# Side-chain changes in a minibinder against a MazG domain

The target is the NTP pyrophosphohydrolase MazG putative catalytic core domain-containing protein from Pseudomonadota.

Target sequence: MQILKDLPPGTIWPHLLEAIEVNVLSDLRSYAQSKQNDVERGADTPDLAALLVDKYCEGLAVALRIAGIDSSVRQEGDRLCRVIDAKFDEHRQARWAARPCSLNY

Starting binder sequence: SSSSAVSAESRRVKELIRAVTRLLEEFRRVVRSESDELAARVFRYFLRELQRFLDNNELSIEDLRLASRVLNRIAARIREMIRRRRR

In silico complex, binder last:
Amino acid sequence: MQILKDLPPGTIWPHLLEAIEVNVLSDLRSYAQSKQNDVERGADTPDLAALLVDKYCEGLAVALRIAGIDSSVRQEGDRLCRVIDAKFDEHRQARWAARPCSLNY
Amino acid sequence: SSSSAVSAESRRVKELIRAVTRLLEEFRRVVRSESDELAARVFRYFLRELQRFLDNNELSIEDLRLASRVLNRIAARIREMIRRRRR
């Protein structure tokens, strides 16, 4: 159910929806940063961090759908997962490239 | 335009916000999962931002009536979620 989609012209509800989306996106971004920090501290793996961000994003997206709010939260979550993958994939590739070739295992 | 109708509806919306807030506290006590906690968090964001709008803006009677309808729908949804978790 999309509670607010077809509001009459001149209502404040598009502005309220935008404010709610900003809060949700900020929450998601803070969560993703926290998981990147956990990887850098050695507490989590990059794969686990990306998985946790994906599940957190899915939960937020479901909650917004229950409230009848369309949002870009799923798209942002996908982007953040790709950022995590790229950041730590580049890090792993750099470590691999620094190894002597005779130790390829 | 009726200032008395706007004032009455504004009070009704504020009462509904408080009622939904109490329902969210009740839901939190029965929540079993992270996804339920995230749902409650999104509803709290909604209530917070609506309260900010009420505090900082003069809303039309039509906006206030819409807010009442949305809050009643949210309340009904939370009551259903609580009922399902208690079974």

All structures and effects on binding described here are computed predictions, not measurements.

## L38V and I74V

Problem: The starting binder is the first template, the design a variant must beat. Its Leu38, in helix 2, rests on target Tyr56 and Gly59, while Ile74, in helix 3, has no steady contact. What happens when both become valine?

Solution: The variant underperforms in silico and is dropped. It has no reliable modelled pose, so contacts cannot explain the result.

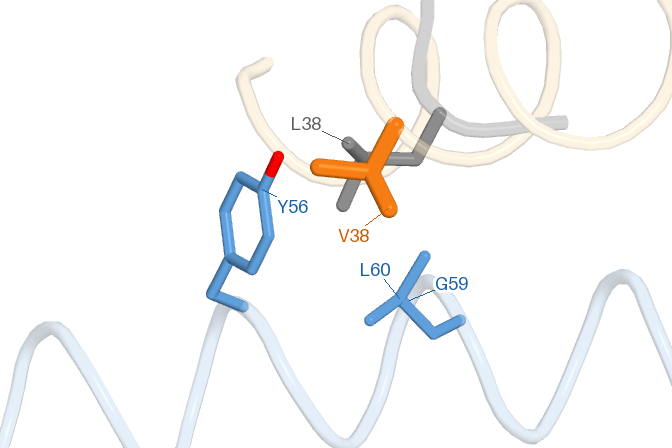
L38V near target Tyr56, Gly59 and Leu60, with the old side chain gray, the new one orange and target residues blue. Throughout, dashed lines are the polar contacts of just the one model drawn; the description keeps to bonds found in a majority of the models.

## L38V and F43L

Problem: Binder Leu38 lies against target Tyr56 and Gly59, and Phe43, also in helix 2, against target Ile66. How does shrinking both fare?

Solution: The pair is expected to reduce affinity greatly, and the template stays. Placement is again uncertain. Lost hydrophobic surface is a possible cause, but neither change can be singled out.

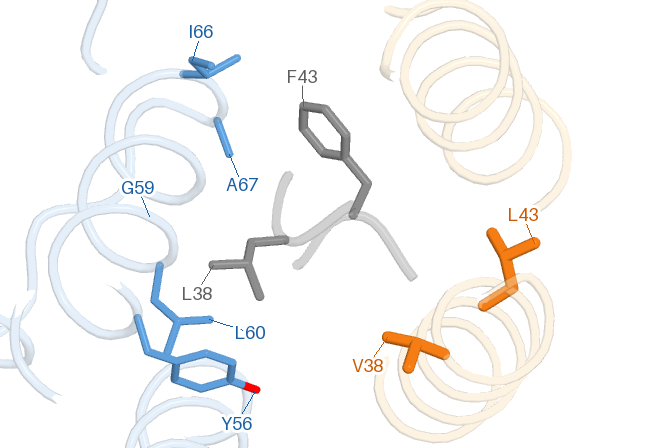
L38V and F43L, overlaid on the template's pose, near target Tyr56, Gly59 and Ile66.

## F43L

Problem: Can leucine alone replace the binder's Phe43 ring against target Ile66?

Solution: On this template it underperforms in silico and is set aside. No dependable pose shows why. The setback is smaller than with L38V included, which suggests that shortening Leu38 carries its own cost.

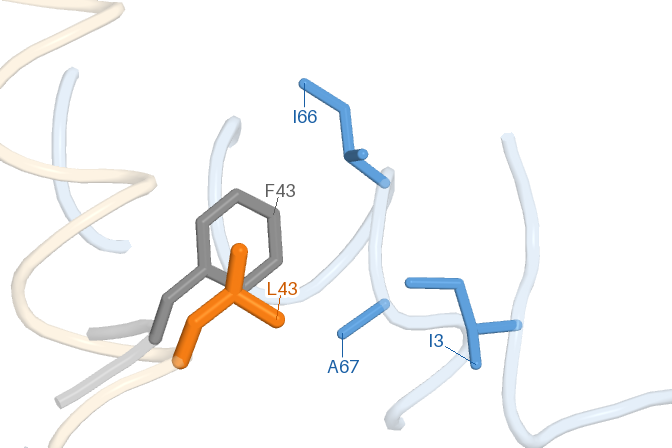
F43L near target Ile3, Ile66 and Ala67.

## E34M and E49T

Problem: In binder helix 2, Glu34 has no steady contact, while Glu49 touches target Ala19 and Ile20 and hydrogen-bonds to Asn23. What follows from methionine at 34 and threonine at 49?

Solution: Predicted affinity falls sharply, so neither is kept. Threonine may be too short to stand in for Glu49, though the pose is uncertain and the changes are not tested separately.

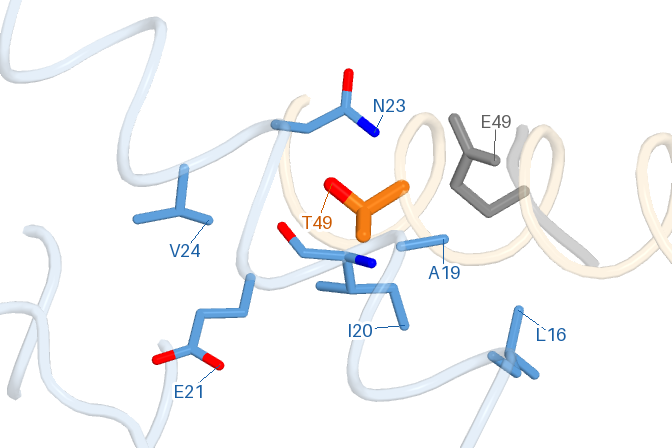
E49T, overlaid on the template's pose, near target Ala19, Ile20 and Asn23.

## F53Y

Problem: Binder Phe53, in helix 2, covers target Ile12, His15 and Leu16. What does adding a hydroxyl do?

Solution: Expected affinity is about the same, and the template stands. Tyr53 retains only Ile12, and binder Phe43 leaves target Ile66. New contacts from binder Val70 and Arg73 to target Leu4 and Ile3 may compensate.

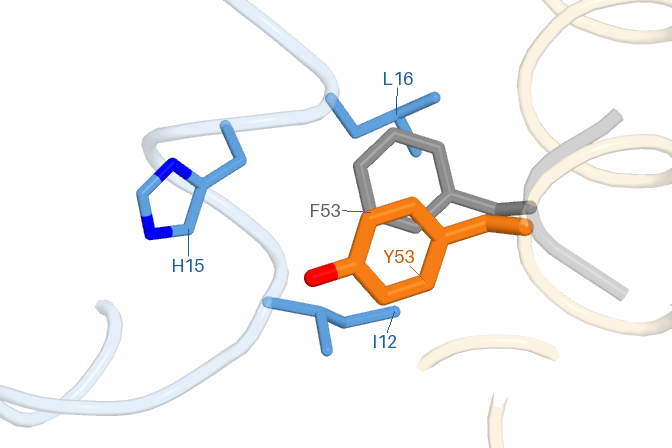
F53Y near target Ile12, His15 and Leu16.

## A39T, E58L and V70Q

Problem: Binder Ala39, in helix 2, grazes target Ala63. Glu58, in the following loop, has no steady partner, and Val70, in helix 3, meets target Trp13. How do threonine, leucine and glutamine compare?

Solution: Together they are expected to enhance affinity greatly, and this variant becomes the template. Thr39 settles against target Ala63, and Leu58 against Leu4 and Ile12. Gln70 keeps Trp13 and hydrogen-bonds to the target's Ala67 backbone, while binder Arg73 bonds to that of Ile66. Extra nonpolar burial and backbone bonding plausibly help, but the credit cannot be divided.

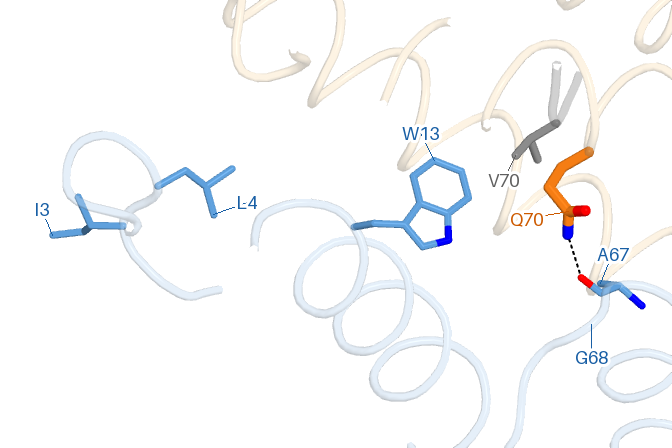
V70Q near target Trp13, Ala67 and Gly68.

## D63S and A67L

Problem: In binder helix 3, Asp63 contacts target Ile12, and Ala67 contacts Trp13. What comes of shortening the first and enlarging the second?

Solution: This variant underperforms badly in silico and is discarded. Ser63 only brushes target Leu7 and Ile12. Leu67 still meets Trp13, but binder Phe53 loses target His15 and Leu16. Crowding by leucine or loss of the aspartate could be unsettling this end of the interface.

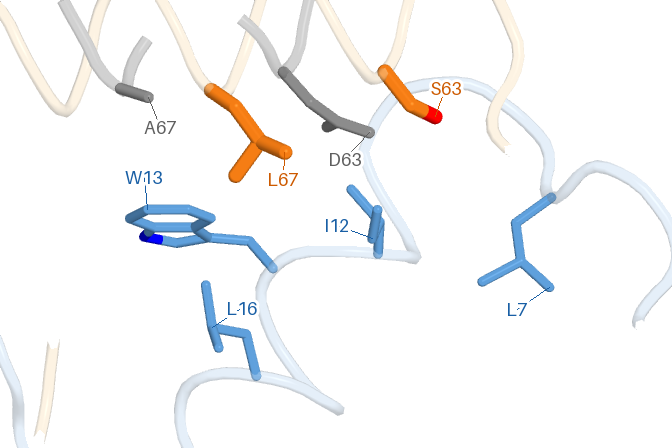
D63S and A67L near target Leu7, Ile12, Trp13 and Leu16.

## L58A, L66Y and R77Y

Problem: Binder Leu58 touches target Leu4 and Ile12. In helix 3, Leu66 meets target Trp13, and Arg77 meets Ile66. How does alanine at 58 fare alongside two tyrosines?

Solution: A large drop in affinity is expected, leaving the template unchanged. Both tyrosines keep the old partners, but Ala58 makes no steady contact and binder Arg73 loses its backbone bond. Uncovering the hydrophobic patch may contribute, as may the added bulk.

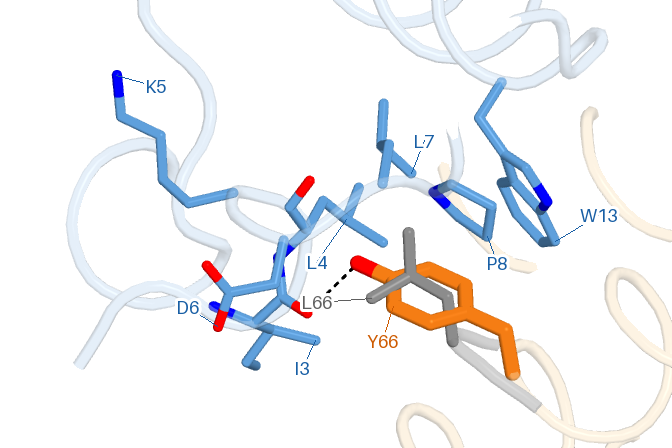
L66Y near target Leu4, Leu7 and Trp13.

## E49D and Q70F

Problem: Binder Glu49 touches target Ala19 and Ile20 and bonds to Asn23. Gln70 touches target Trp13 and bonds to the Ala67 backbone. What do aspartate and phenylalanine bring?

Solution: They are expected to reduce affinity markedly and are not retained. Asp49 contacts only target Leu16. Phe70 lies against Ile3, Trp13 and Ala67, but its ring cannot replace the hydrogen bond. The extra packing apparently fails to repay the lost polar contacts.

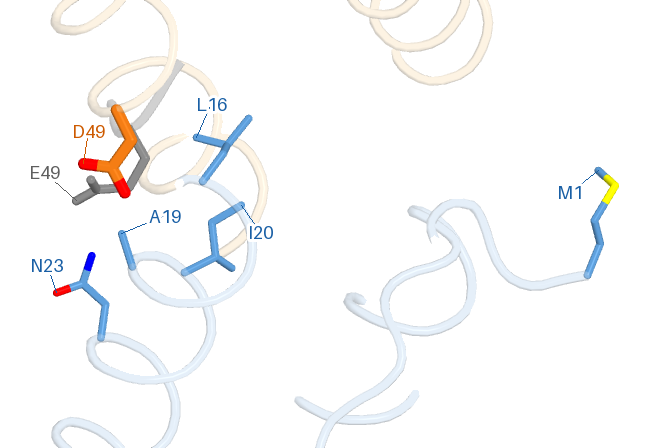
E49D near target Leu16, Ala19, Ile20 and Asn23.

## F53E

Problem: Binder Phe53 now spans target Leu4, Ile12, His15 and Leu16. How does glutamate do there?

Solution: It underperforms in silico, so phenylalanine stays. Glu53 keeps only Ile12, and binder Leu58 loses target Leu4. A charged side chain probably covers this largely nonpolar patch less well than a ring.

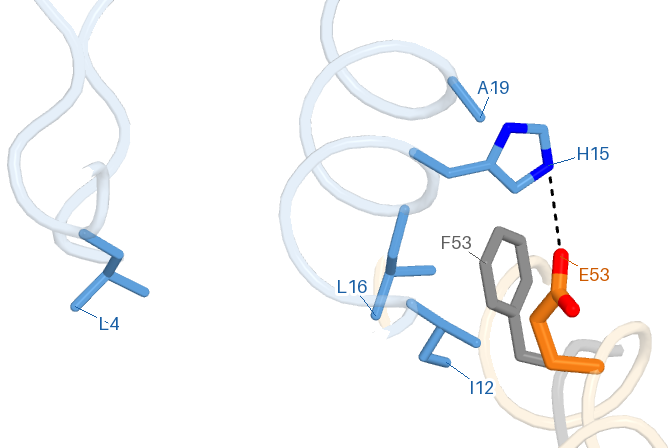
F53E near target Leu4, Ile12, His15 and Leu16.

## F53Y with Thr39, Leu58 and Gln70

Problem: With binder Phe53 on those same four target residues, how does tyrosine compare on the current template?

Solution: Here it is expected to reduce affinity and is passed over. Tyr53 holds target Ile12 and Leu16 only. Binder Val42 also leaves target Leu60, and Arg73 loses its backbone bond. The hydroxyl finds no partner, perhaps making it costly to accommodate in this setting.

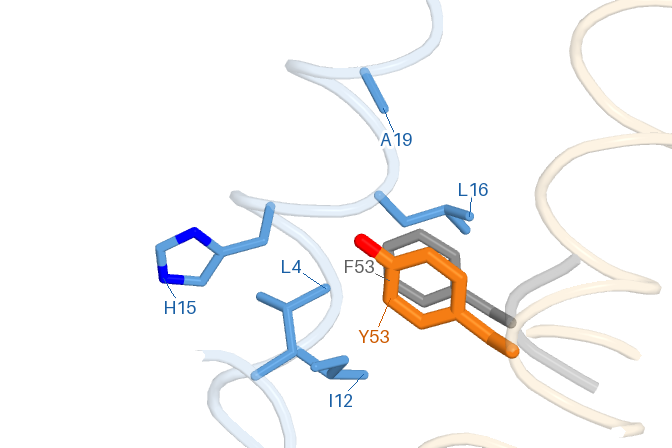
F53Y near target Leu4, Ile12, His15 and Leu16.

## L50V

Problem: Binder Leu50, in helix 2, makes only glancing contact with target Leu16. What is valine's effect?

Solution: The variant underperforms in silico, and Leu50 remains. Val50 does pack against Leu16, but the binder's Val42 contact with target Leu60 and its Arg73 backbone bond disappear. Valine, branched close to the backbone, suits helices less well and may disturb the wider fit.

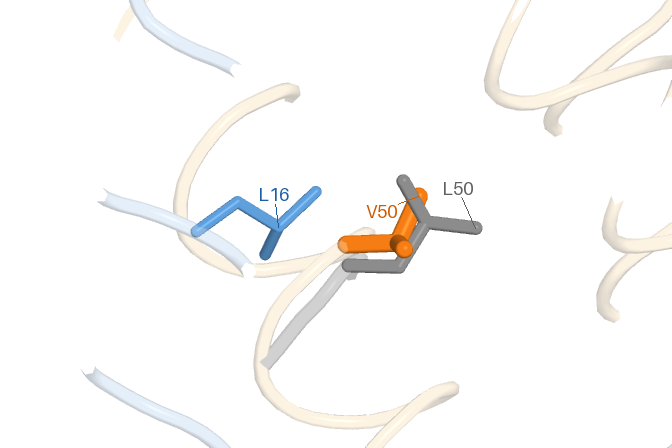
L50V near target Leu16.

## L59F

Problem: Leu59, in the binder's loop, scarcely reaches target Ile12. What happens with phenylalanine?

Solution: The change is expected to enhance affinity and joins the template. Phe59 sits against Ile12, with no other contacts gained or lost. The larger ring likely closes a gap at this hydrophobic patch.

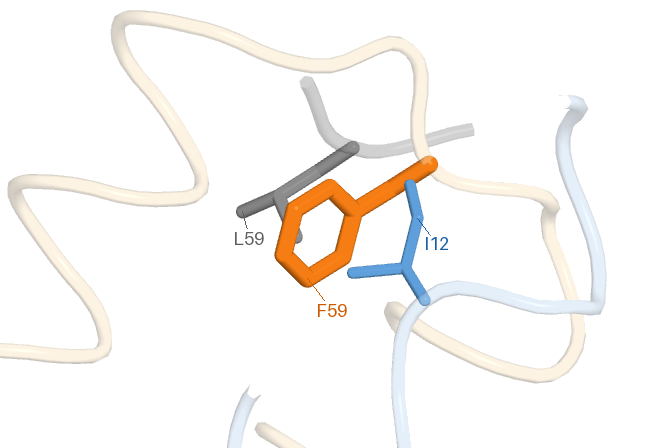
L59F near target Ile12.

## R41Y

Problem: Binder Arg41, in helix 2, forms a salt bridge with target Asp27 and a hydrogen bond to Tyr56. How does tyrosine compare?

Solution: Expected affinity drops steeply, so arginine is retained. Tyr41 touches target Asp27 and Leu60 but makes neither polar interaction. Binder Tyr45 also trades its bond to Asp27 for one to Asn23. Leaving the target's acid without these partners probably explains the loss.

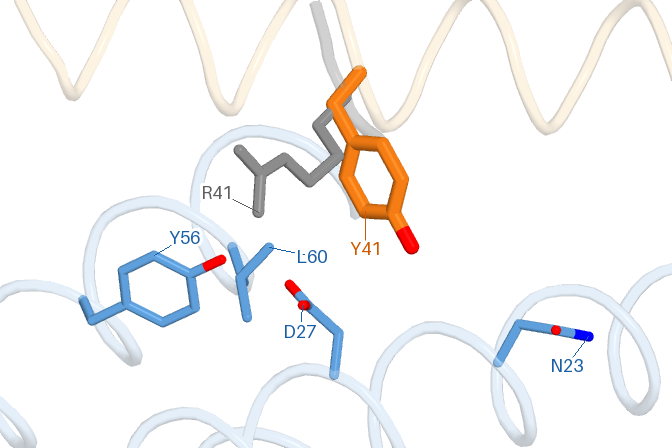
R41Y near target Asn23, Asp27, Tyr56 and Leu60.

## F43L and N57V

Problem: Binder Phe43 rests on target Ile66, and loop residue Asn57 skims target Ile12. What do leucine and valine yield?

Solution: The pair underperforms severely in silico and is dropped. Without a reliable pose, the cause is unclear. Asparagine can adopt loop conformations that valine resists, which is one possibility.

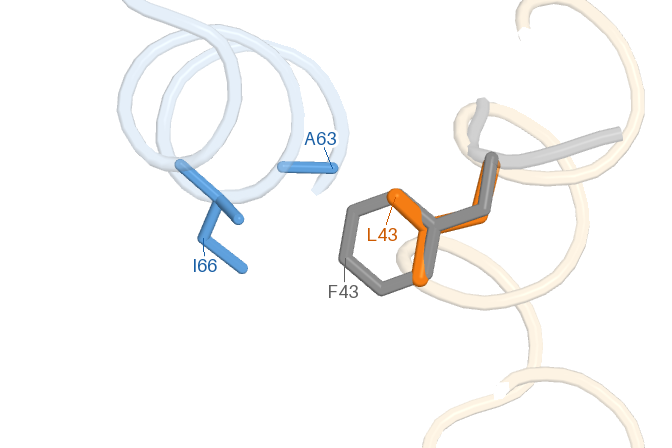
F43L near target Ala63 and Ile66.

## F43L and F53Y

Problem: Binder Phe43 touches target Ile66, while Phe53 covers target Leu4, Ile12, His15, Leu16 and Ala19. How do leucine and tyrosine fare together?

Solution: The combination outperforms the template in silico and replaces it. Leu43 meets target Ala63 and Ile66. Tyr53 keeps Leu4, Ile12 and Leu16 and hydrogen-bonds to His15. Binder Thr39 gains target Val62 and a bond to the Gly59 backbone, although Tyr45 loses its Asp27 bond. Helix 2 seems to settle differently, giving the hydroxyl a partner. Neither change helps alone on earlier templates, so the gain may depend on their pairing, on Phe59, or on both.

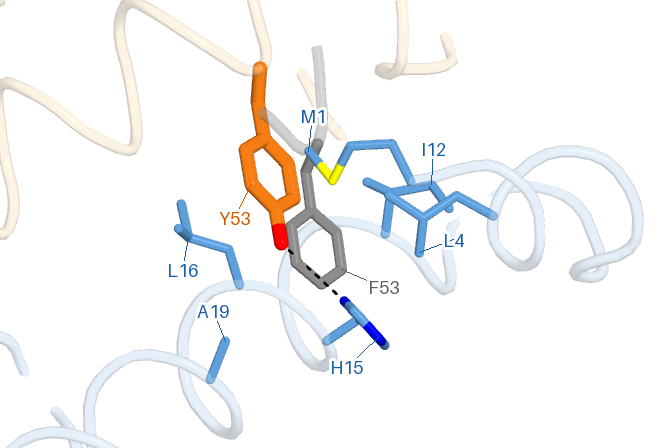
F53Y near target Leu4, Ile12, His15 and Leu16.

## I74V

Problem: Binder Ile74 now touches target Ile66 and Ala67. Does removing one methyl group matter?

Solution: The variant performs about equally in silico, and the template is kept. Val74 retains only Ile66, while binder Gln70 gains packing and a backbone bond at target Ala67, possibly offsetting the loss.

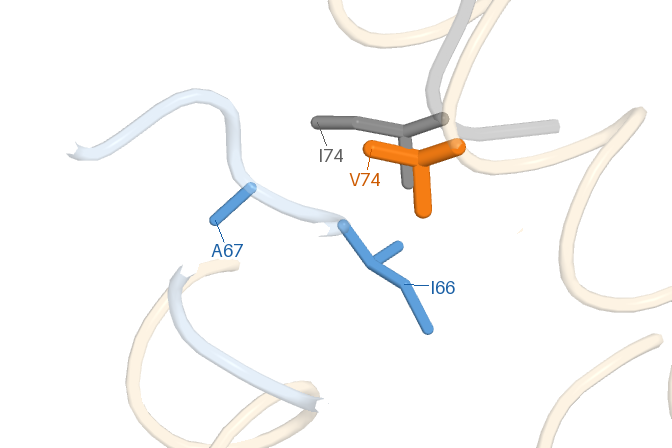
I74V near target Ile66 and Ala67.

## The resulting design

The best design carries A39T, F43L, F53Y, E58L, L59F and V70Q. It has a confidently modelled interface and far outperforms the starting binder in silico.

Final binder sequence: SSSSAVSAESRRVKELIRAVTRLLEEFRRVVRSESDELTARVLRYFLRELQRYLDNNLFSIEDLRLASRQLNRIAARIREMIRRRRR

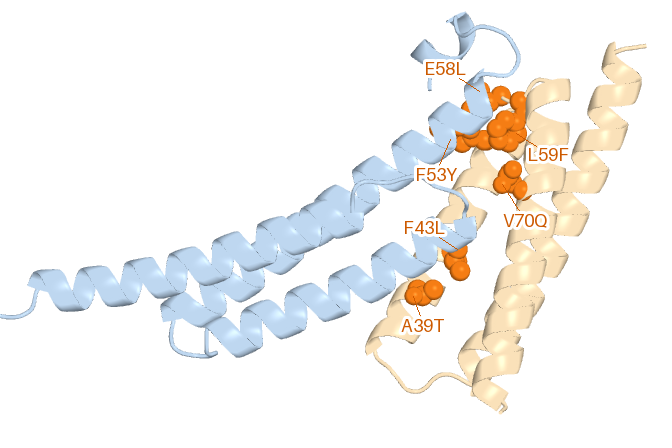
The final complex, with the target pale blue, the binder pale orange and side chains that differ from the start as orange spheres.

## What this target wants from a binder

The predictions favor broad hydrophobic cover of target Leu4, Ile12, Trp13 and Leu16. The binder supplies it through rings at 46, 53 and 59 and leucines at 50 and 58. Leu66, Ala67 and Gln70 also line target Trp13, and binder Asp63 bonds to the target backbone at Ile12 and Trp13.

Along the target helix from Tyr56 to Ala67, the models favor mostly nonpolar packing from binder Leu38, Thr39, Val42, Leu43 and Ile74, with valine tolerated at 74. Binder Thr39 and Arg77 add hydrogen bonds to the backbone. Positive charge at binder position 41, opposite target Asp27, is the most clearly supported polar feature.

The predictions argue against tyrosine at 41, glutamate at 53 and valine at 50. Shortening binder positions 38, 49, 58 or 63, adding bulk at 66, 67 or 70, and placing valine at 57 or tyrosine at 77 also look risky, though that evidence comes only from combined changes. Leu43 and Tyr53 are favored only together, on the template containing Phe59.